The starting design was an antibody Fv modelled against a CopY family transcriptional regulator from Eubacteriales, with its three heavy-chain CDRs and CDR-L3 lying across the target's strands and adjoining loops.

Target sequence: MKKLPDTEFDVMKVVWDNTPPVTTTMIMEQLGTERGWPVPALITMLTRLNEKGFVYSEKKGKMRYYYPLVKKSDYIEFITKEFMSKYHGDSFTSFYSTYYDVRMISDEALDAFVAWVKRRRSEFRRYHSDN

Starting design: VH: EVQLVQSGAEVKKPGASVKVSCKASGYDFTRYVMSWVRQAPGQRLEWMGYILIGIDFTKYNEKFTGRVTITRDTSASTAYMELSSLRSEDTAVYYCARLSLMTTKGHYNYFDYWGQGTLVTVSS VL: DIQMTQSPSSLSASVGDRVTITCRASQDISKNLNWYQQKPGKAPKLLLYYADTLQSGVPSRFSGSGSGTDYTLTISSLQPEDFATYFCQQGYDSPPTFGGGTKVEIK

Computed backbone of the complex, before any changes:
């Protein structure tokens, strides 16, 4: 699995956030407020994602339909592990100390972190129930 | 290096079901699409359906809708095809086949690696 | 569904012969045409994809051409190991469909 450039990740995020199959129209609608891509540029990004094994596509009639080949969670796990290995030597203490020592944490970021912790606790309850 | 190894031949009676396995090795099993294709004696190859392994998404040829079920076990790197309500015309060799990733030359739905095949014989 | 028609259904040839097999689609498939070799009792083996692109490990005596609806597989100098059945398959539109095959036999 490869790390995606930001532009390709933005496209892939839309693919993950929608029920497959996903069309170019659906992607354009969700990226239109943040990026002003013409359709050919989007097709180029989707082609690169396909070459990297992130999407499968098939044609039926006049339409082309896109499917993720990789779960979002599996990609996030991969990137998190790569980041921890490359920058922190797989040391959670190094990561945790760096995150809190940078003083980049605003009140809004702390609120987001608290919300994340609450959400993770809910995810733990679901995971435990499923096991 | 890529290998697809299928379960052995089966003999079934009409009305029964069969489940064929396909064990993959030599590649990242969850990053690919696995198809099932059959070939009756002297007949052309016929696509039955596929599974997107990583997301557990299936699509079936309408000819088989209601009778075919494709599944996978990611921990065992194994795909399965189950065909129910068997008839004599279901006598065929059943193949698993890996669908290629697309290339820069557009989009291609081609089968780059095949299992050895599993003969299923349906006789009264 | 896109229908695939192969011709001839069979042919006899000698080692060293140039062999040409044709495949016609019921509609334009924009070079999304693949070729497979199958020997008796064996699984198909991919030879070419996207009409003319050689699969890794396939000898250069195999070549493909065509566009639109009409496609051709050529074996420039037939070898003993080339006696087999050859199938085309379209990957343009779902579902993928296969030709009826061309059996190449020793003369």
């Amino acid at each position: 699995m490869k790390k995606l450039p930001d532009t390709e990740f933005d496209v892939m995020k839309v693919v993950w956030d929608n029920t497959p199959p996903v069309t170019t129209t659906m992607i354009m609608e969700q990226l239109g407020t943040e990026r002003g891509w013409p359709v050919p540029a989007l097709i180029t990004m989707l082609t690169r994602l396909n070459e990297k094994g992130f999407v499968y596509s098939e044609k039926k009639g006049k339409m082309r339909y896109y499917y993720p080949l990789v779960k979002k969670s599996d990609y996030i796990e991969f990137i998190t592990k790569e980041f921890m290995s490359k920058y922190h030597g797989d040391s959670f203490t190094s990561f945790y100390s760096t995150y809190y020592d940078v003083r980049m944490i605003s009140d809004e970021a702390l609120d987001a972190f608290v919300a994340w912790v609450k959400r993770r606790r809910s995810e733990f309850r679901r995971y435990h129930s499923d096991n | 290096e890529v290998q697809l190894v299928q379960s052995g031949a089966e003999v079934k009676k009409p009305g029964a079901s069969v489940k064929v396995s396909c064990k993959a090795s030599g590649y990242d099993f969850t990053r690919y699409v696995m198809s099932w294709v059959r070939q009756a004696p002297g007949q052309r190859l016929e696509w039955m359906g596929y599974i997107l392994i990583g997301i557990d998404f299936t699509k079936y040829n309408e000819k088989f809708t209601g009778r075919v079920t494709i599944t996978r076990d990611t921990s065992a790197s194994t795909a399965y095809m189950e065909l129910s309500s068997l008839r004599s015309e279901d006598t065929a060799v059943y193949y698993c086949a890996r669908l290629s990733l697309m290339t820069t030359k557009g989009h291609y739905n081609y089968f780059d690696y095949w299992g050895q095949g599993t003969l299923v014989t349906v006789s009264s | 569904d896109i229908q695939m028609t192969q011709s001839p259904s069979s042919l006899s040839a000698s080692v060293g012969d140039r062999v040409t097999i044709t495949c016609r689609a019921s509609q334009d498939i924009s070079k999304n045409l693949n070729w497979y070799q199958q020997k008796p009792g064996k699984a198909p083996k991919l030879l070419l994809y996207y009409a003319d692109t050689l699969q890794s490990g396939v000898p250069s005596r195999f070549s493909g051409s065509g566009s639109g609806t009409d496609y051709t597989l050529t074996i420039s100098s037939l070898q003993p190991e080339d006696f087999a059945t050859y199938f085309c398959q379209q990957g343009y539109d779902s579902p993928p469909t296969f030709g009826g095959g061309t059996k190449v036999e020793i003369k």

All structures and binding outcomes here were in silico predictions, not measurements. Residues were numbered sequentially along each chain, without an antibody numbering scheme.

Heavy V33, Y50, L52 and L99 gathered around target Y56. Heavy K59 and light D93 formed salt bridges with target E58 and K59, respectively, while heavy R31 hydrogen-bonded to a target loop. Each candidate was made from the best design so far, termed the parent sequence.

Candidate 1 changed I to V at heavy position 53 and H to F at heavy position 107, and computed binding went up. H107, in CDR-H3, had touched and hydrogen-bonded to target R64 alone. The phenylalanine gave up that bond but lay against target L46, T47, N50, S57, R64 and Y66, suggesting that a nonpolar ring suited this patch. Heavy N109 also gained a hydrogen bond to the target S57 backbone. Position 53 made no persistent contact in either form, although its contribution was not isolated. Both edits were kept.

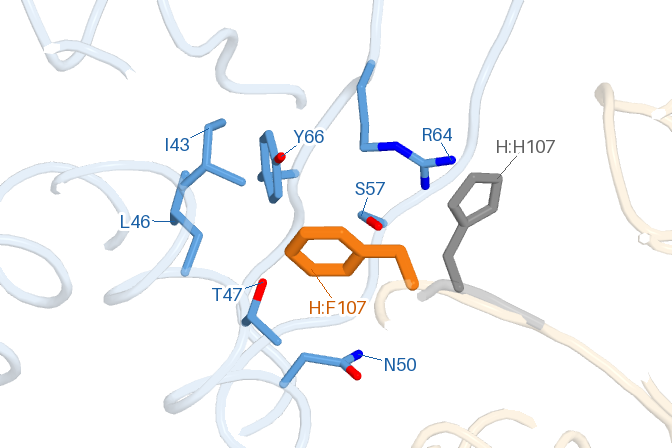
H to F at heavy position 107, with the old side chain in gray, the new one in orange and target residues including L46, N50, R64 and Y66 in blue. Throughout, dashed lines are the polar contacts of just the one model drawn; the description keeps to bonds found in a majority of the models.

Candidate 2 combined V to I at heavy position 33, L to I at heavy position 52 and L to N at heavy position 101, and outperformed the parent sequence in silico. I33 kept target Y56 and added L69, while I52 kept target Y67 and exchanged Y56 for L69. N101 stayed against target L69 but lost a backbone hydrogen bond to N50. Fuller hydrophobic coverage of L69 may have helped. All three edits were carried forward.

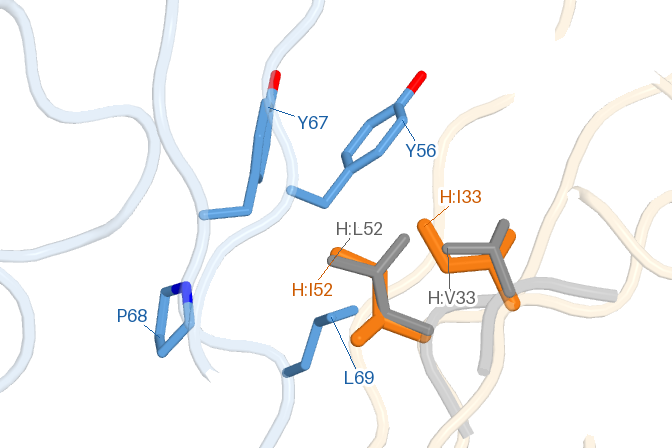
L to I at heavy position 52 and V to I at heavy position 33, beside target Y56, Y67, P68 and L69.

In candidate 3, I to L at heavy position 33 and S to Q at light position 94 were predicted to impair binding severely. Q94 kept its backbone bonds and added a hydrogen bond to target E58. However, heavy L33 and N101 both lost target L69, and heavy N109 lost its bond to target S57. The new polar contact apparently did not offset the looser heavy-chain fit, and the edits were dropped.

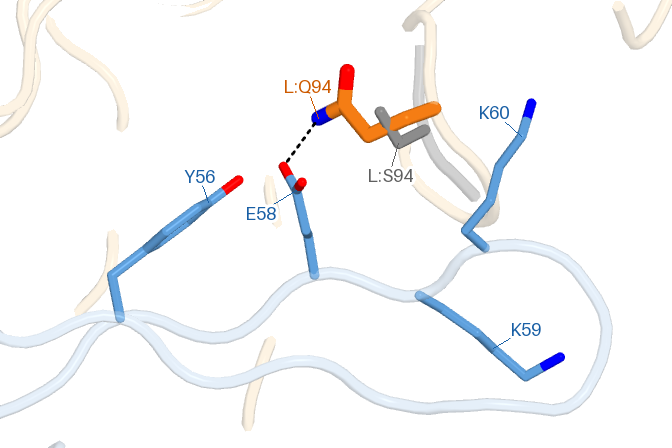
S to Q at light position 94, near target Y56, E58, K59 and K60.

Candidate 4 carried I to R at heavy position 55, L to Y at heavy position 99 and F to L at heavy position 107. Computed binding went down sharply. L107 retained only target N50 from the phenylalanine's patch, whereas R55 added target L69 and Y99 remained on Y56. Lost packing, added charge or extra bulk could each have contributed, and none of the edits was kept.

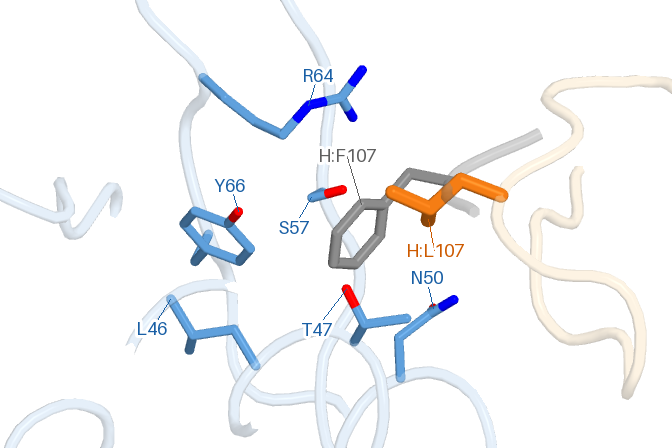
F to L at heavy position 107, with target L46, T47, N50, S57, R64 and Y66.

With N to S at heavy position 101 and D to Q at light position 93, candidate 5 greatly underperformed in silico and was discarded. No reliable pose emerged. In the parent sequence, N101 had touched target L69 and D93 had paired with target K59. Neutral glutamine could not have preserved that salt bridge, which offered one possible explanation.

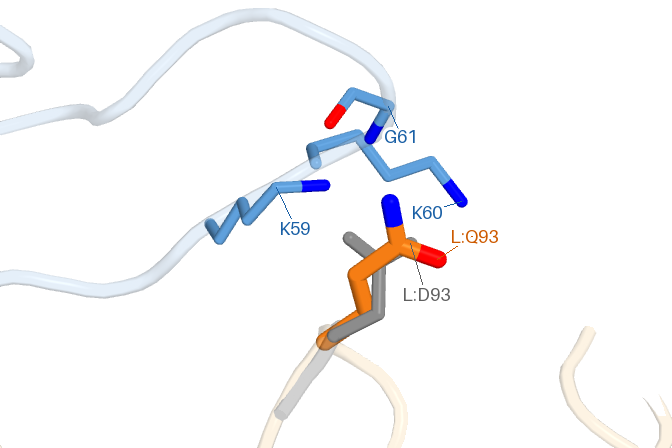
D to Q at light position 93, overlaid on the parent pose near target K59, K60 and G61.

Candidate 6 introduced M to E at heavy position 102, F to S at heavy position 107 and D to E at light position 93. The set was predicted to be tolerated, with essentially no change in binding. Neither new heavy residue held a contact, but E93 maintained the salt bridge to target K59. Heavy T103 now met target N50 and heavy N109 hydrogen-bonded to target Y56, perhaps compensating for the missing ring. F107 was thus dispensable in this combination, although the parent sequence was retained.

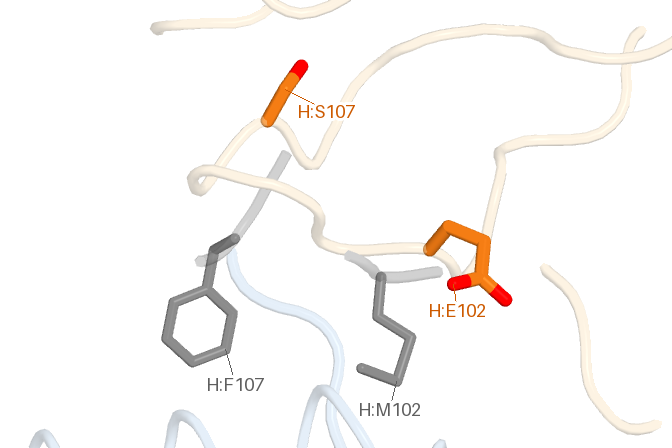
F to S at heavy position 107 and M to E at heavy position 102, with the parent binder overlaid on the new pose.

For candidate 7, L to M at heavy position 99 and P to S at light position 95 were predicted to be damaging. M99 still rested on target Y56, and S95 lost only a marginal contact with target K60. Nearby, however, light D93 lost its salt bridge, possibly because proline had helped hold CDR-L3 in shape. Neither edit was adopted.

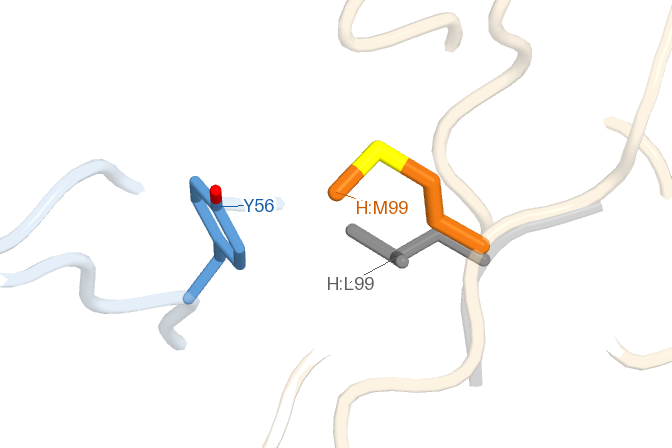
L to M at heavy position 99, next to target Y56.

Candidate 8 paired R to Q at heavy position 31 with S to G at light position 94, and computed binding went down steeply. The complex could not be placed with confidence. R31 had hydrogen-bonded to the backbone of target K52 and G53, and the S94 backbone to target K59 and K60. A shorter side chain at 31 or a more flexible loop at 94 might have disturbed these bonds. The parent sequence stood.

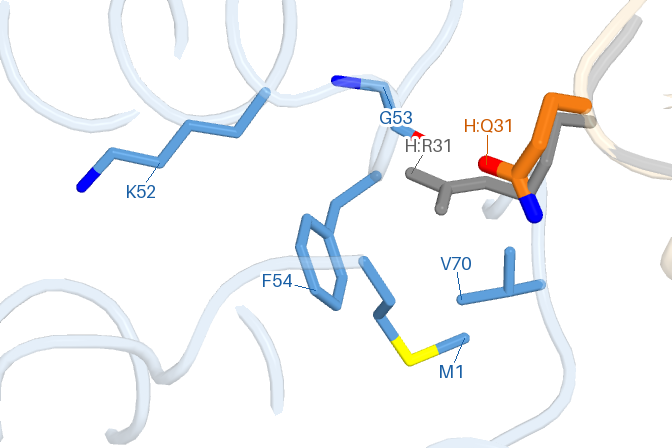
R to Q at heavy position 31, superposed on the parent pose beside target M1, K52, G53 and V70.

Candidate 9 changed I to Y at heavy position 55 and N to Y at heavy position 109, and roughly matched the parent sequence in silico. Y55 kept target P68 and K71 while trading V70 for P20. Y109 lost the bond to target S57 and only grazed Y56 and E58. Either both sites were permissive or the effects cancelled, and the edits were not taken forward.

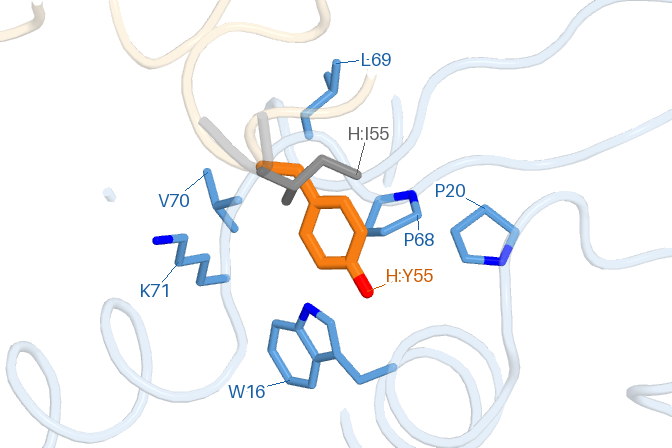
I to Y at heavy position 55, among target residues including P20, P68, V70 and K71.

In candidate 10, R to Q at heavy position 31, G to Y at heavy position 54 and L to F at heavy position 99 were predicted to be highly damaging and were rejected. The pose was too uncertain to assign contacts. Besides removing the arginine again, the edits put rings where G54 had skirted target L69, K71 and D74 and where L99 had met Y56, so crowding was also plausible.

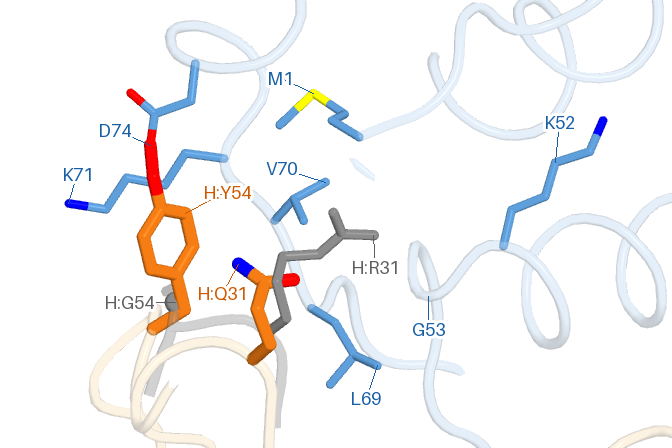
G to Y at heavy position 54 and R to Q at heavy position 31, with target residues including K52, G53, L69, K71 and D74.

Candidate 11 comprised M to Y at heavy position 102, Y to S at light position 92 and S to Y at light position 94. It underperformed in silico by a wide margin and was set aside. Y92 had lain against target K59, S94 had bonded along the same strand, and M102 had been peripheral. Disruption of the CDR-L3 contacts was conceivable, but there was no dependable pose to show it.

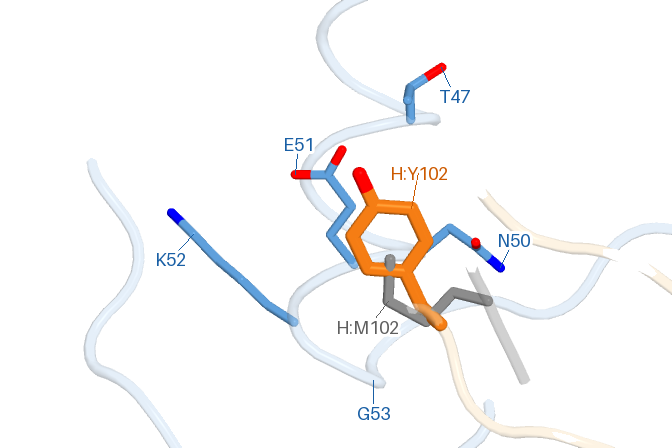
M to Y at heavy position 102, placed on the parent pose near target T47, N50, E51, K52 and G53.

Candidate 12, with F to Q at heavy position 107, N to G at heavy position 109 and P to Y at light position 95, was predicted to impair binding greatly. It gave no trustworthy pose and was not kept. Because replacements of F107 and N109 had been tolerated in separate candidates, their joint loss, or altered loop shape from adding glycine and removing proline, seemed possible causes.

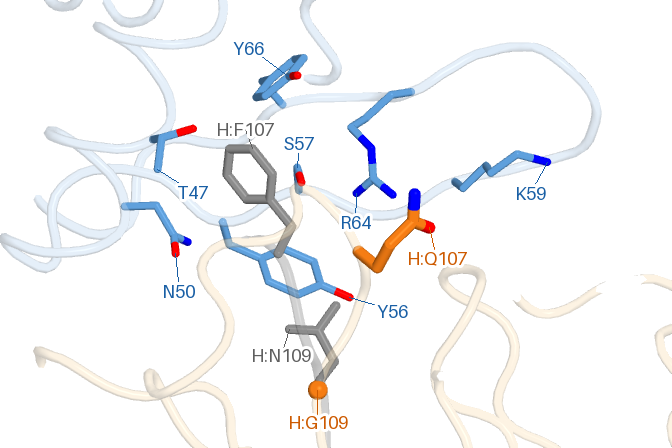
F to Q at heavy position 107 and N to G at heavy position 109, overlaid on the parent pose by target N50, Y56, S57 and Y66.

Candidate 13 changed I to V at heavy position 33 and M to R at heavy position 102, leaving computed binding about level. V33 lost target L69, and R102 settled against target G53. Heavy N101 also left L69 but gained hydrogen bonds to target N50 and the V55 backbone, which may have balanced the loss. The parent sequence remained in place.

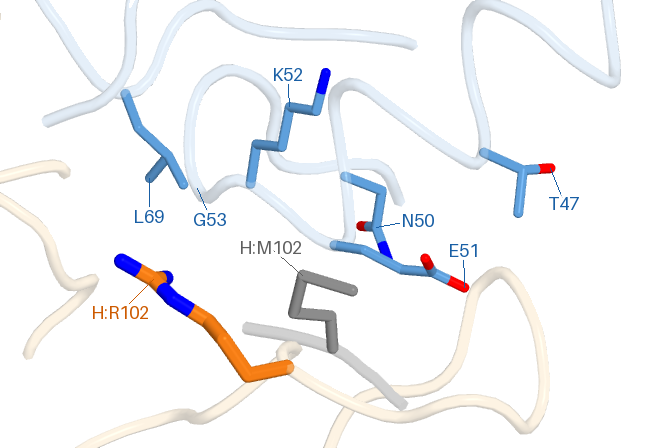
M to R at heavy position 102, near target residues including N50, E51, K52 and G53.

In candidate 14, R to N at heavy position 31 and D to Y at light position 93 were predicted to be strongly damaging and were discarded. No binding mode was resolved. Asparagine probably lacked arginine's reach to target K52 and G53, and tyrosine had no negative charge for target K59, but the two effects could not be separated.

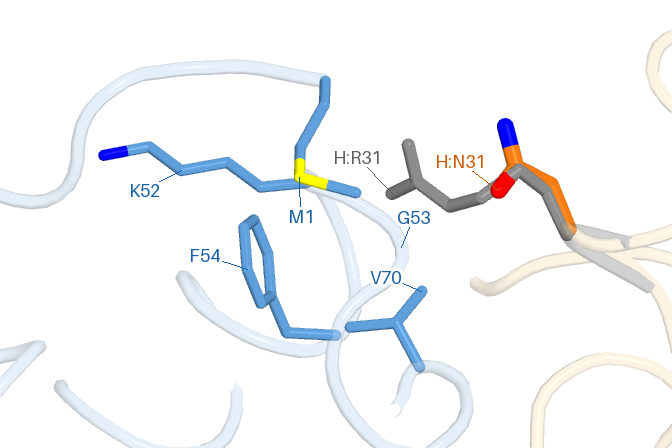
R to N at heavy position 31, superposed on the parent pose beside target M1, K52, G53 and V70.

The best design overall was candidate 2, which far outperformed the starting design in silico. It differed from the start at heavy I33, I52, V53, N101 and F107.

Final design: VH: EVQLVQSGAEVKKPGASVKVSCKASGYDFTRYIMSWVRQAPGQRLEWMGYIIVGIDFTKYNEKFTGRVTITRDTSASTAYMELSSLRSEDTAVYYCARLSNMTTKGFYNYFDYWGQGTLVTVSS VL: DIQMTQSPSSLSASVGDRVTITCRASQDISKNLNWYQQKPGKAPKLLLYYADTLQSGVPSRFSGSGSGTDYTLTISSLQPEDFATYFCQQGYDSPPTFGGGTKVEIK

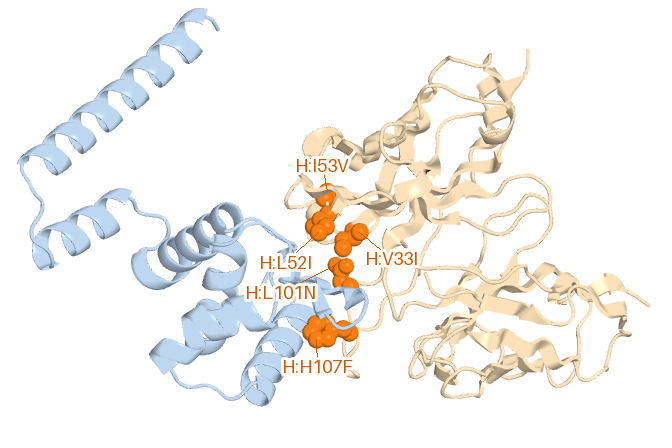
The whole final complex, with the target in pale blue, the binder in pale orange and side chains differing from the start as orange spheres.

The predictions favored aliphatic side chains at heavy positions 33, 52 and 99, covering target Y56, Y67 and L69, with isoleucine or valine at 33. Phenylalanine at heavy 107 added broad packing between target L46 and Y66, although serine was tolerated in one combination. Around this center, the favored designs kept heavy R31 against the target loop backbone, heavy Y50 and K59 by target E58, an acidic residue at light 93 for target K59, and light Y92, S94 and P95 alongside it. Heavy positions 55, 102 and 109 accepted some variation. The predictions argued against replacing heavy R31 or L99, neutralizing light 93, or altering light S94 or P95, with the caveat that each was tested only alongside other edits.